Designing an antibody Fv against a bacterial DUF2188 protein

The site on this bacterial DUF2188 domain-containing protein posed a problem of mixed chemistry. Its strands displayed aliphatic side chains and histidines, while its loops were crowded with charges of both signs. A binder had to cover nonpolar surface while making up for the water it stripped from polar groups nearby. All structures and binding effects described here were computed, not measured.

Target sequence: MTSPKAHIVQREDGEWVSIIEGNQRASVKVKTQREAYIIQRERFNKASGGEILIHGRDGKIREKNTISPMKDKYPPKG

Starting Fv: VH: EVQLQQSGAEVVRSGASVKLSCTASGFTFTGYAVHWVKQRPEKGLEWIGWIFYYGSATYVPKFQGKATMTADTSSNTAYLQLSSLTSEDTAVYYCNALDLRSTSERQYWGQGTLVTVSA VL: DIVMTQSQKFMSTSVGDRVSITCKASQNIGNYLAWYQQKPGQSPKLMIYSASSRHTGVPDRFTGSGSGTDFTLTISNMQSEDLADYFCQQYYNNPLTFGAGTKLELK

The predicted pose of the binder on its target:
């Protein structure tokens, strides 16, 4: 089973997006790289985890971060 | 003078495999997603999947096991391999490169490759 | 899968006419809708993205409209070079899916 991957990319208008691999549309569009990263990291933490790949303006991958699922501190009541 | 050049038409036997190529000129695949699309006259256009230049591929489920997408960044070439060919695989296959950085859906299409599967 | 329906397979038209091609999505896709033109022996060409935005180099006579489930491509002042197949394509969710196409023909 392959982990989901998201690409953090700066668009030509200067905004930052997160694009899930396999999708054409952006799942996140915000003003800063950090904000895009944090939003996507939180989504992966709340789901099954995944990988976040951060692009430079030239399109090259500059950083790759593996995100683990967030561990539940309080087990659900049975 | 930006273009995607696809490999030439193929006539192949049922049960065999074929590997199609898609080469970028005037740009590099860096920052692009490469999509493959199958077209048959009575079945229209079908999406096969997406590959990023690191060889990370996502397939539409019906094409898992049938199609294998790879990419070679050093040669600016993406590949589509079709295995265990049947008459249902006879089609024109297109590559498409979509610029992830574009706000206007900058994209390029290859000219298409006809694959004909003979009995 | 999201089904894209183009109810007219063929449309007869003349140079100078106003032509409207419709496309219906099986669920709300917002404005994540593209229109492609394809001529015989050629690859698809992106005409409209985001339902209403003309792609670079596309003449002003091409207008996209609609959102949600119902979309229209309108060609005003139809030209002979506009004779082609026109496909809608949704990119809201995977798998990406296309309509079956509408072929414009001279009457």
């Amino acid at each position: 089973m392959t982990s989901p991957k998201a690409h953090i990319v700066q668009r030509e208008d200067g905004e930052w997006v997160s694009i899930i691999e396999g999708n054409q549309r952006a799942s996140v569009k915000v003003k800063t790289q950090r904000e895009a990263y944090i939003i996507q990291r939180e989504r992966f933490n709340k789901a099954s985890g995944g990988e976040i790949l951060i692009h430079g303006r030239d399109g090259k991958i500059r950083e790759k971060n593996t995100i683990s699922p967030m561990k539940d501190k309080y087990p659900p009541k049975g | 003078e930006v273009q995607l050049q696809q490999s030439g038409a193929e006539v192949v036997r049922s049960g065999a495999s074929v590997k199609l190529s898609c080469t970028a000129s005037g740009f590099t695949f860096t920052g692009y997603a490469v999509h493959w699309v199958k077209q048959r006259p009575e079945k229209g256009l079908e999406w096969i999947g997406w590959i990023f230049y690191y060889g990370s591929a996502t397939y539409v489920p019906k094409f898992q096991g049938k199609a294998t997408m790879t990419a070679d960044t050093s040669s600016n070439t993406a590949y589509l391999q079709l295995s265990s060919l049947t008459s249902e695989d006879t089609a024109v296959y297109y590559c498409n490169a979509l610029d992830l950085r574009s706000t206007s859906e900058r994209q390029y299409w290859g000219q298409g490759t006809l694959v004909t599967v003979s009995a | 899968d999201i089904v894209m329906t183009q109810s007219q397979k063929f449309m007869s038209t003349s140079v100078g006419d106003r032509v409207s091609i419709t496309c219906k999505a099986s669920q709300n896709i917002g404005n994540y809708l593209a229109w492609y033109q394809q001529k015989p022996g050629q690859s698809p060409k992106l005409m409209i993205y985001s339902a209403s935005s003309r792609h670079t180099g596309v003449p002003d006579r091409f207008t996209g409209s609609g959102s949600g489930t119902d979309f229209t491509l309108t060609i005003s002042n139809m030209q002979s070079e506009d004779l082609a197949d026109y496909f809608c394509q949704q990119y809201y969710n995977n798998p990406l899916t296309f309509g079956a196409g509408t072929k414009l023909e001279l009457k």

The prefixes H: and L: mark the binder's heavy and light chains, and unprefixed residues, such as the histidine H55, belong to the target. Numbering runs sequentially along each chain and follows no antibody scheme. Each mutant was made from, and compared with, the incumbent, the best design up to that point.

1. H:G31Q, in CDR-H1, ranked lower than the starting design and was dropped. The glycine had only grazed G59, and glutamine did little more against D58 and G59. Meanwhile H:T30 lost its packing against G59 and K60, and H:F52 came away from I61. A side chain here may have disturbed how its neighbors sat on this target loop.

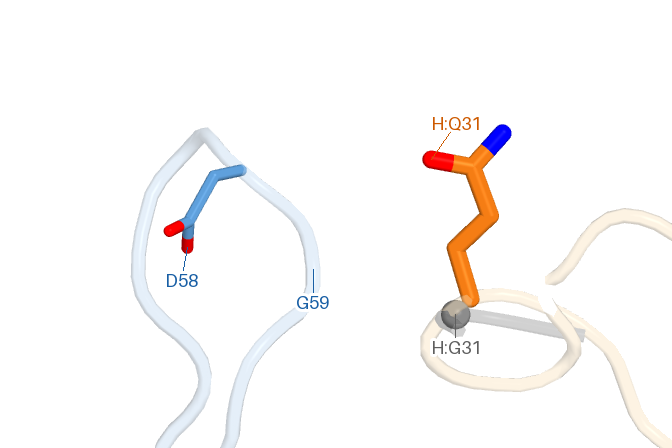
H:G31Q beside D58 and G59, with the old side chain in gray, the new one in orange and target residues in blue. Throughout, dashed lines are the polar contacts of just the one model drawn; the discussion ignores those that don't recur across predictions.

2. With H:F52Y, in CDR-H2, computed binding went up, and this mutant became the incumbent. The ring still lay against H7, H55 and I61, and tyrosine added hydrogen bonds to H55 and the G59 backbone. The hydroxyl plausibly made the ring a better match for these partly polar surroundings, although that need not mean the position required hydrogen bonds.

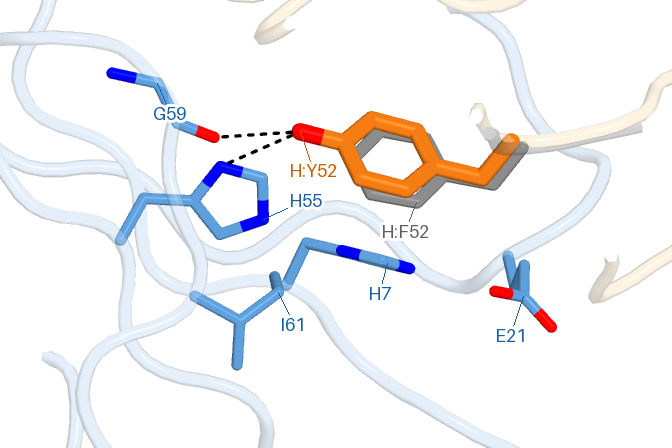
H:F52Y among H7, E21, H55, G59 and I61.

3. H:L100Q, in CDR-H3, was a poorer predicted binder and was discarded. Leucine had covered the strand residues V9 and I19. Glutamine kept the I19 contact and the main-chain hydrogen bond to R11 but lost V9. An amide probably suited this aliphatic patch less well, and a new bond from H:R101 to the R57 backbone did not compensate.

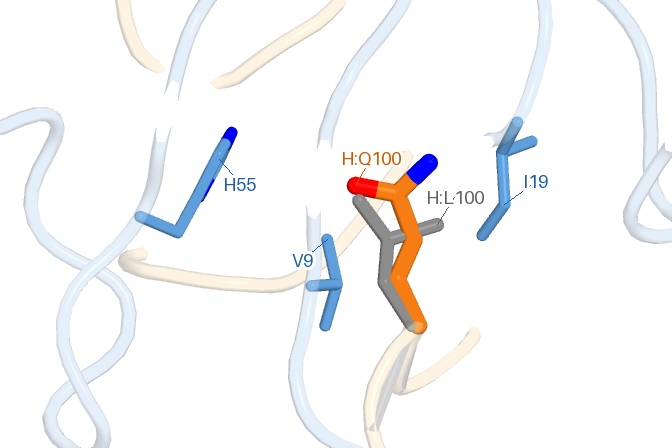
H:L100Q with V9, I19 and H55.

4. H:T103H, also in CDR-H3, was predicted to destabilize the complex, so threonine stayed. It had nestled against R11 and D13 and bonded to E12 through its backbone. Histidine formed hydrogen bonds to R11 and D13, but the E12 bond disappeared, as did the bond from H:E105 to Q24. The larger ring may have gained its partners at the expense of the loop's overall fit.

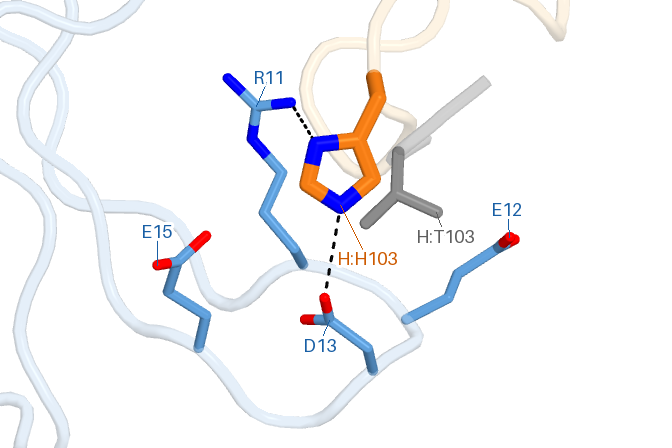
H:T103H with R11, E12, D13 and E15.

5. L:N93Q, in CDR-L3, ranked about level with the incumbent and was not adopted. Asparagine had hydrogen-bonded to R25, whereas the longer glutamine found no lasting partner. That bond apparently contributed little, as often happens where water can substitute.

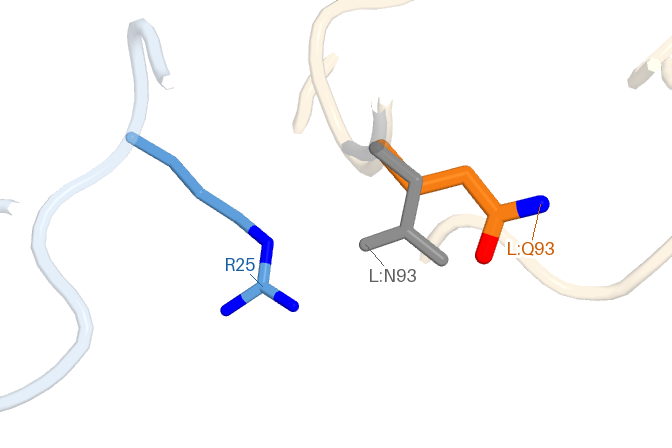
L:N93Q beside R25.

6. H:Y54R, in CDR-H2, left computed binding essentially unchanged, and the incumbent stood. Tyrosine had rested on L53 and I61, while arginine merely brushed I61. This suggested that the aromatic packing brought little net benefit.

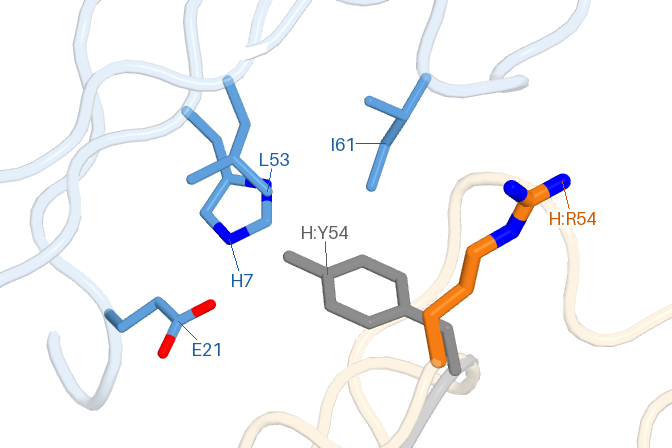
H:Y54R with H7, E21, L53 and I61.

7. H:R101A, in CDR-H3, was expected to be a far weaker binder and was rejected. Arginine had lain against V9, with its backbone hydrogen-bonded to that of E12. The mutant could not be placed reliably on the target, so its contacts were unknown. Because alanine retains the same backbone groups, the long side chain was presumably needed to seat the loop.

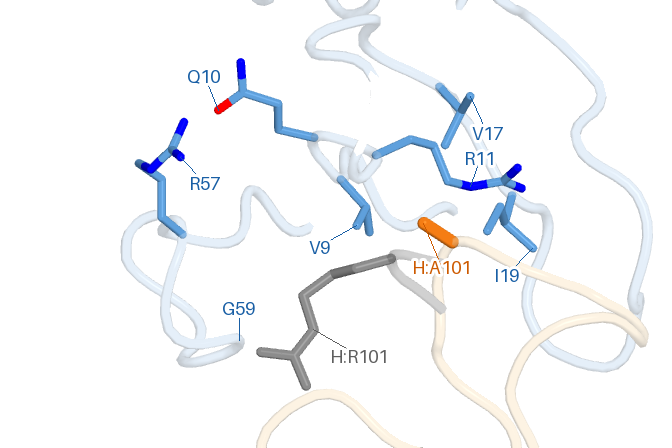
H:R101A laid onto the earlier design's pose, near V9, R11, I19, R57 and G59.

8. H:Y53M, in CDR-H2, made no appreciable difference to the ranking and was not kept. Tyrosine had touched I61 and hydrogen-bonded to its backbone, while methionine made no persistent contact. H:R101 gained a bond to the R57 backbone, so either the tyrosine mattered little or its loss was offset.

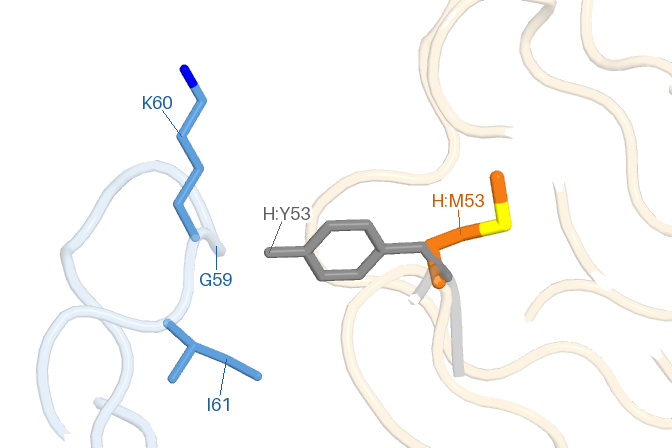
H:Y53M with G59, K60 and I61.

9. Computed binding went down with L:Y32E, in CDR-L1, and tyrosine was retained. Either side chain packed against R25, but glutamate formed no salt bridge with it despite their opposite charges. A broad aromatic face may have been the better partner for this arginine, and it costs less to desolvate than a carboxylate.

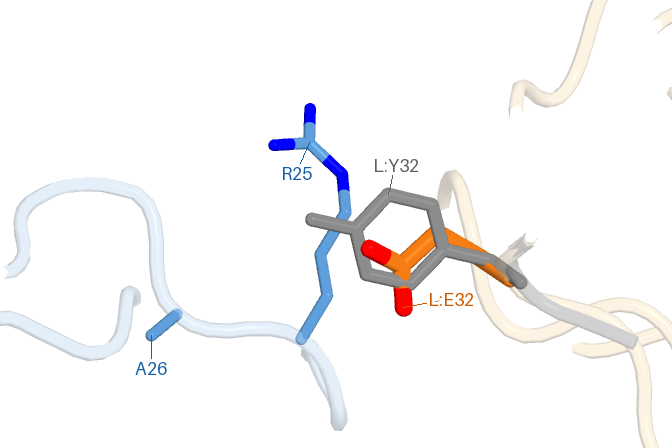
L:Y32E beside R25 and A26.

10. H:Y52L was about as good a predicted binder as the incumbent, which kept its tyrosine. Leucine touched only H7, giving up the packing against H55 and I61 and the hydrogen bonds to H55 and G59. H:R101 gained a bond to the R57 backbone. The contacts did not readily explain the tie, which cautioned against treating the tyrosine's hydrogen bonds as indispensable.

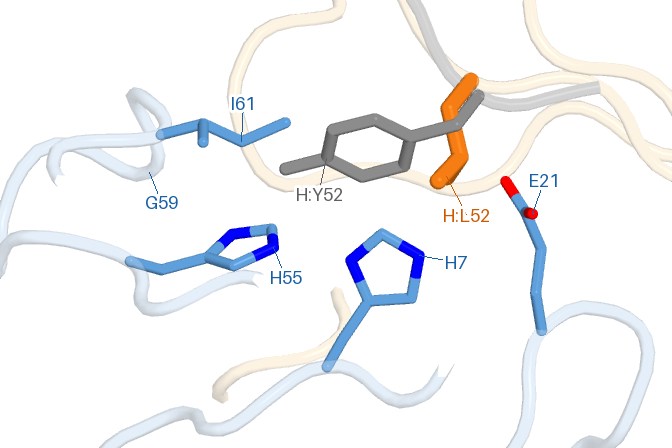
H:Y52L among H7, E21, H55, G59 and I61.

11. H:T30N, in CDR-H1, was predicted to leave the complex about as stable as before and was set aside. Asparagine leaned on G59 and K60 as threonine had. New hydrogen bonds joined the backbones of H:G31 and G59 and linked H:Y54 to E21, without any evident net gain.

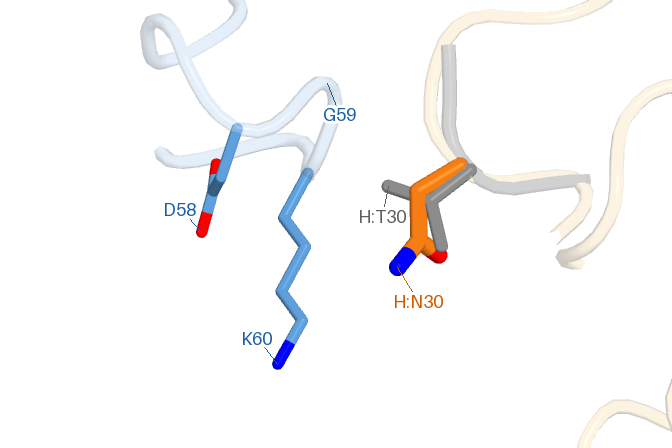
H:T30N with D58, G59 and K60.

12. H:R106I, in CDR-H3, ranked lower and was dropped. Arginine had formed a salt bridge with E12, whereas isoleucine did not engage the target consistently. H:T103 traded its backbone bond to E12 for a side-chain bond, and the like-charge approach of H:D99 to E12 disappeared. Losing the salt bridge probably outweighed that relief.

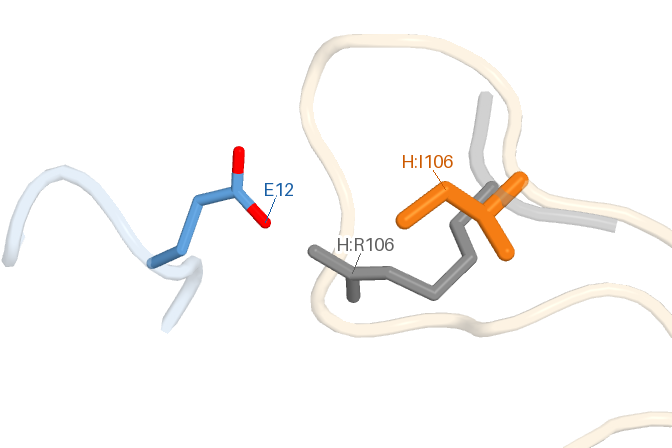
H:R106I beside E12.

13. H:Y54N was predicted to stabilize the complex and was carried forward with H:F52Y in a new incumbent. Asparagine stayed against I61 but no longer reached L53. Nearby, H:Y53 gained packing against K60, and H:T58 both touched and hydrogen-bonded to E21. Since the long arginine had been neutral here, a compact side chain may have let the rest of CDR-H2 settle closer.

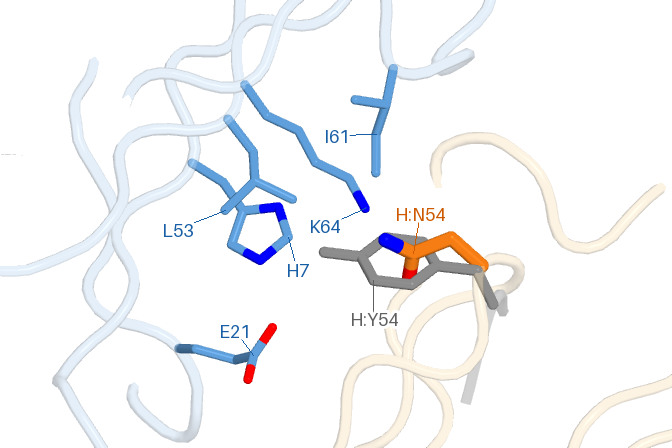
H:Y54N with H7, E21, L53, I61 and K64.

14. H:Y52Q was expected to be a weaker binder than the new incumbent and was rejected. Of the tyrosine's partners, glutamine kept only H7. The bonds from the H:L100 backbone to R11 and from H:E105 to Q24 were also lost, although H:R101 bonded to the D58 backbone and L:L96 met Q24. Leucine had been tolerated with the same direct contact, albeit before H:Y54N, so the position seemed to favor nonpolar bulk.

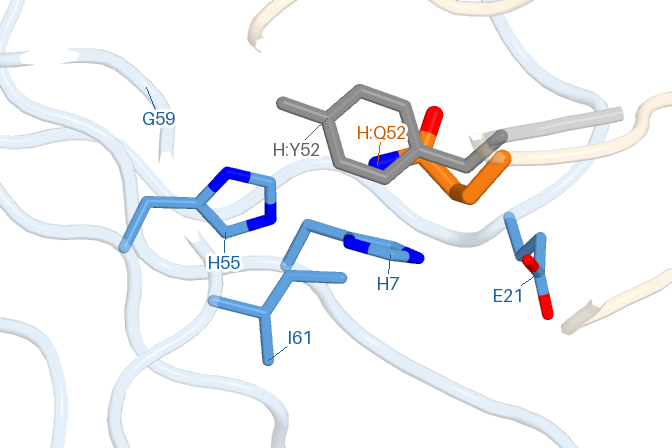
H:Y52Q among H7, E21, H55, G59 and I61.

15. With H:T30S, computed binding held roughly steady, and threonine remained. Serine stayed against G59, lost K60 and hydrogen-bonded to the D58 backbone, while H:T103 lost its packing against R11. Together with H:T30N, this suggested that small polar residues were largely interchangeable here.

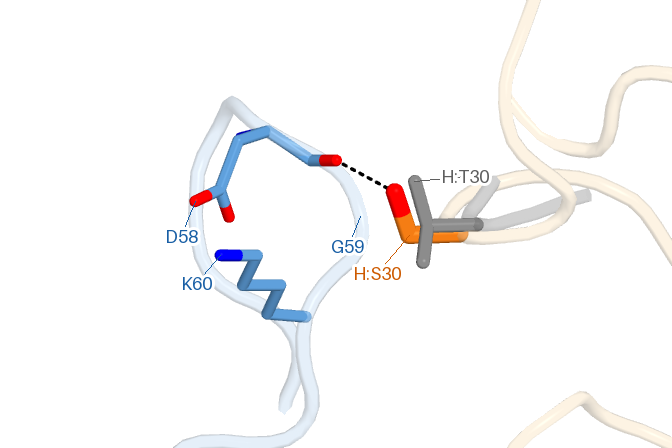
H:T30S with D58, G59 and K60.

16. L:Y92H, in CDR-L3, ranked alongside the incumbent and did not displace it. Histidine preserved the main-chain hydrogen bond to R25, but the tyrosine's packing against R25 was lost, along with the bond from L:N93. Those side-chain contacts appeared dispensable, in agreement with L:N93Q.

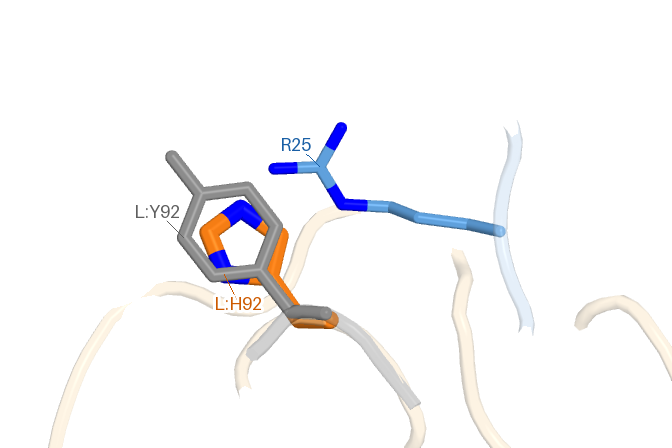
L:Y92H beside R25.

The best design overall was H:F52Y + H:Y54N, a far better predicted binder than the starting Fv, with a confidently modelled interface.

Final Fv: VH: EVQLQQSGAEVVRSGASVKLSCTASGFTFTGYAVHWVKQRPEKGLEWIGWIYYNGSATYVPKFQGKATMTADTSSNTAYLQLSSLTSEDTAVYYCNALDLRSTSERQYWGQGTLVTVSA VL: DIVMTQSQKFMSTSVGDRVSITCKASQNIGNYLAWYQQKPGQSPKLMIYSASSRHTGVPDRFTGSGSGTDFTLTISNMQSEDLADYFCQQYYNNPLTFGAGTKLELK

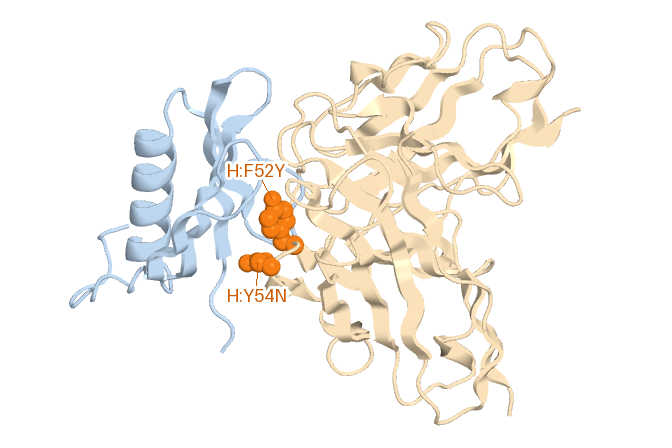
The whole final complex, with the target in pale blue, the binder in pale orange and the side chains of H:F52Y + H:Y54N as orange spheres.

For this target, the predictions favored a binder anchored through CDR-H3. H:R101 against V9 was the costliest side chain to replace. Around it, the preferred choices were an aliphatic H:L100 over V9 and I19, a compact H:T103 beside R11 to D13, and a positive H:R106 opposite E12. In CDR-H2, they favored tyrosine at H:52 against H7, H55 and I61, with leucine tolerated, and the small polar asparagine at H:54. They also preferred glycine at H:31 and the aromatic L:Y32 against R25, whereas H:30, H:53, L:92 and L:93 accepted the replacements tried.

The predictions argued against glutamine at the packing positions H:52 and H:100, added bulk at H:31 or H:103, removal of either CDR-H3 arginine, and a carboxylate in place of the ring at L:32. Extra hydrogen bonds alone did not reliably raise computed binding, which seemed to depend on each side chain suiting its own patch while leaving its neighbors well seated.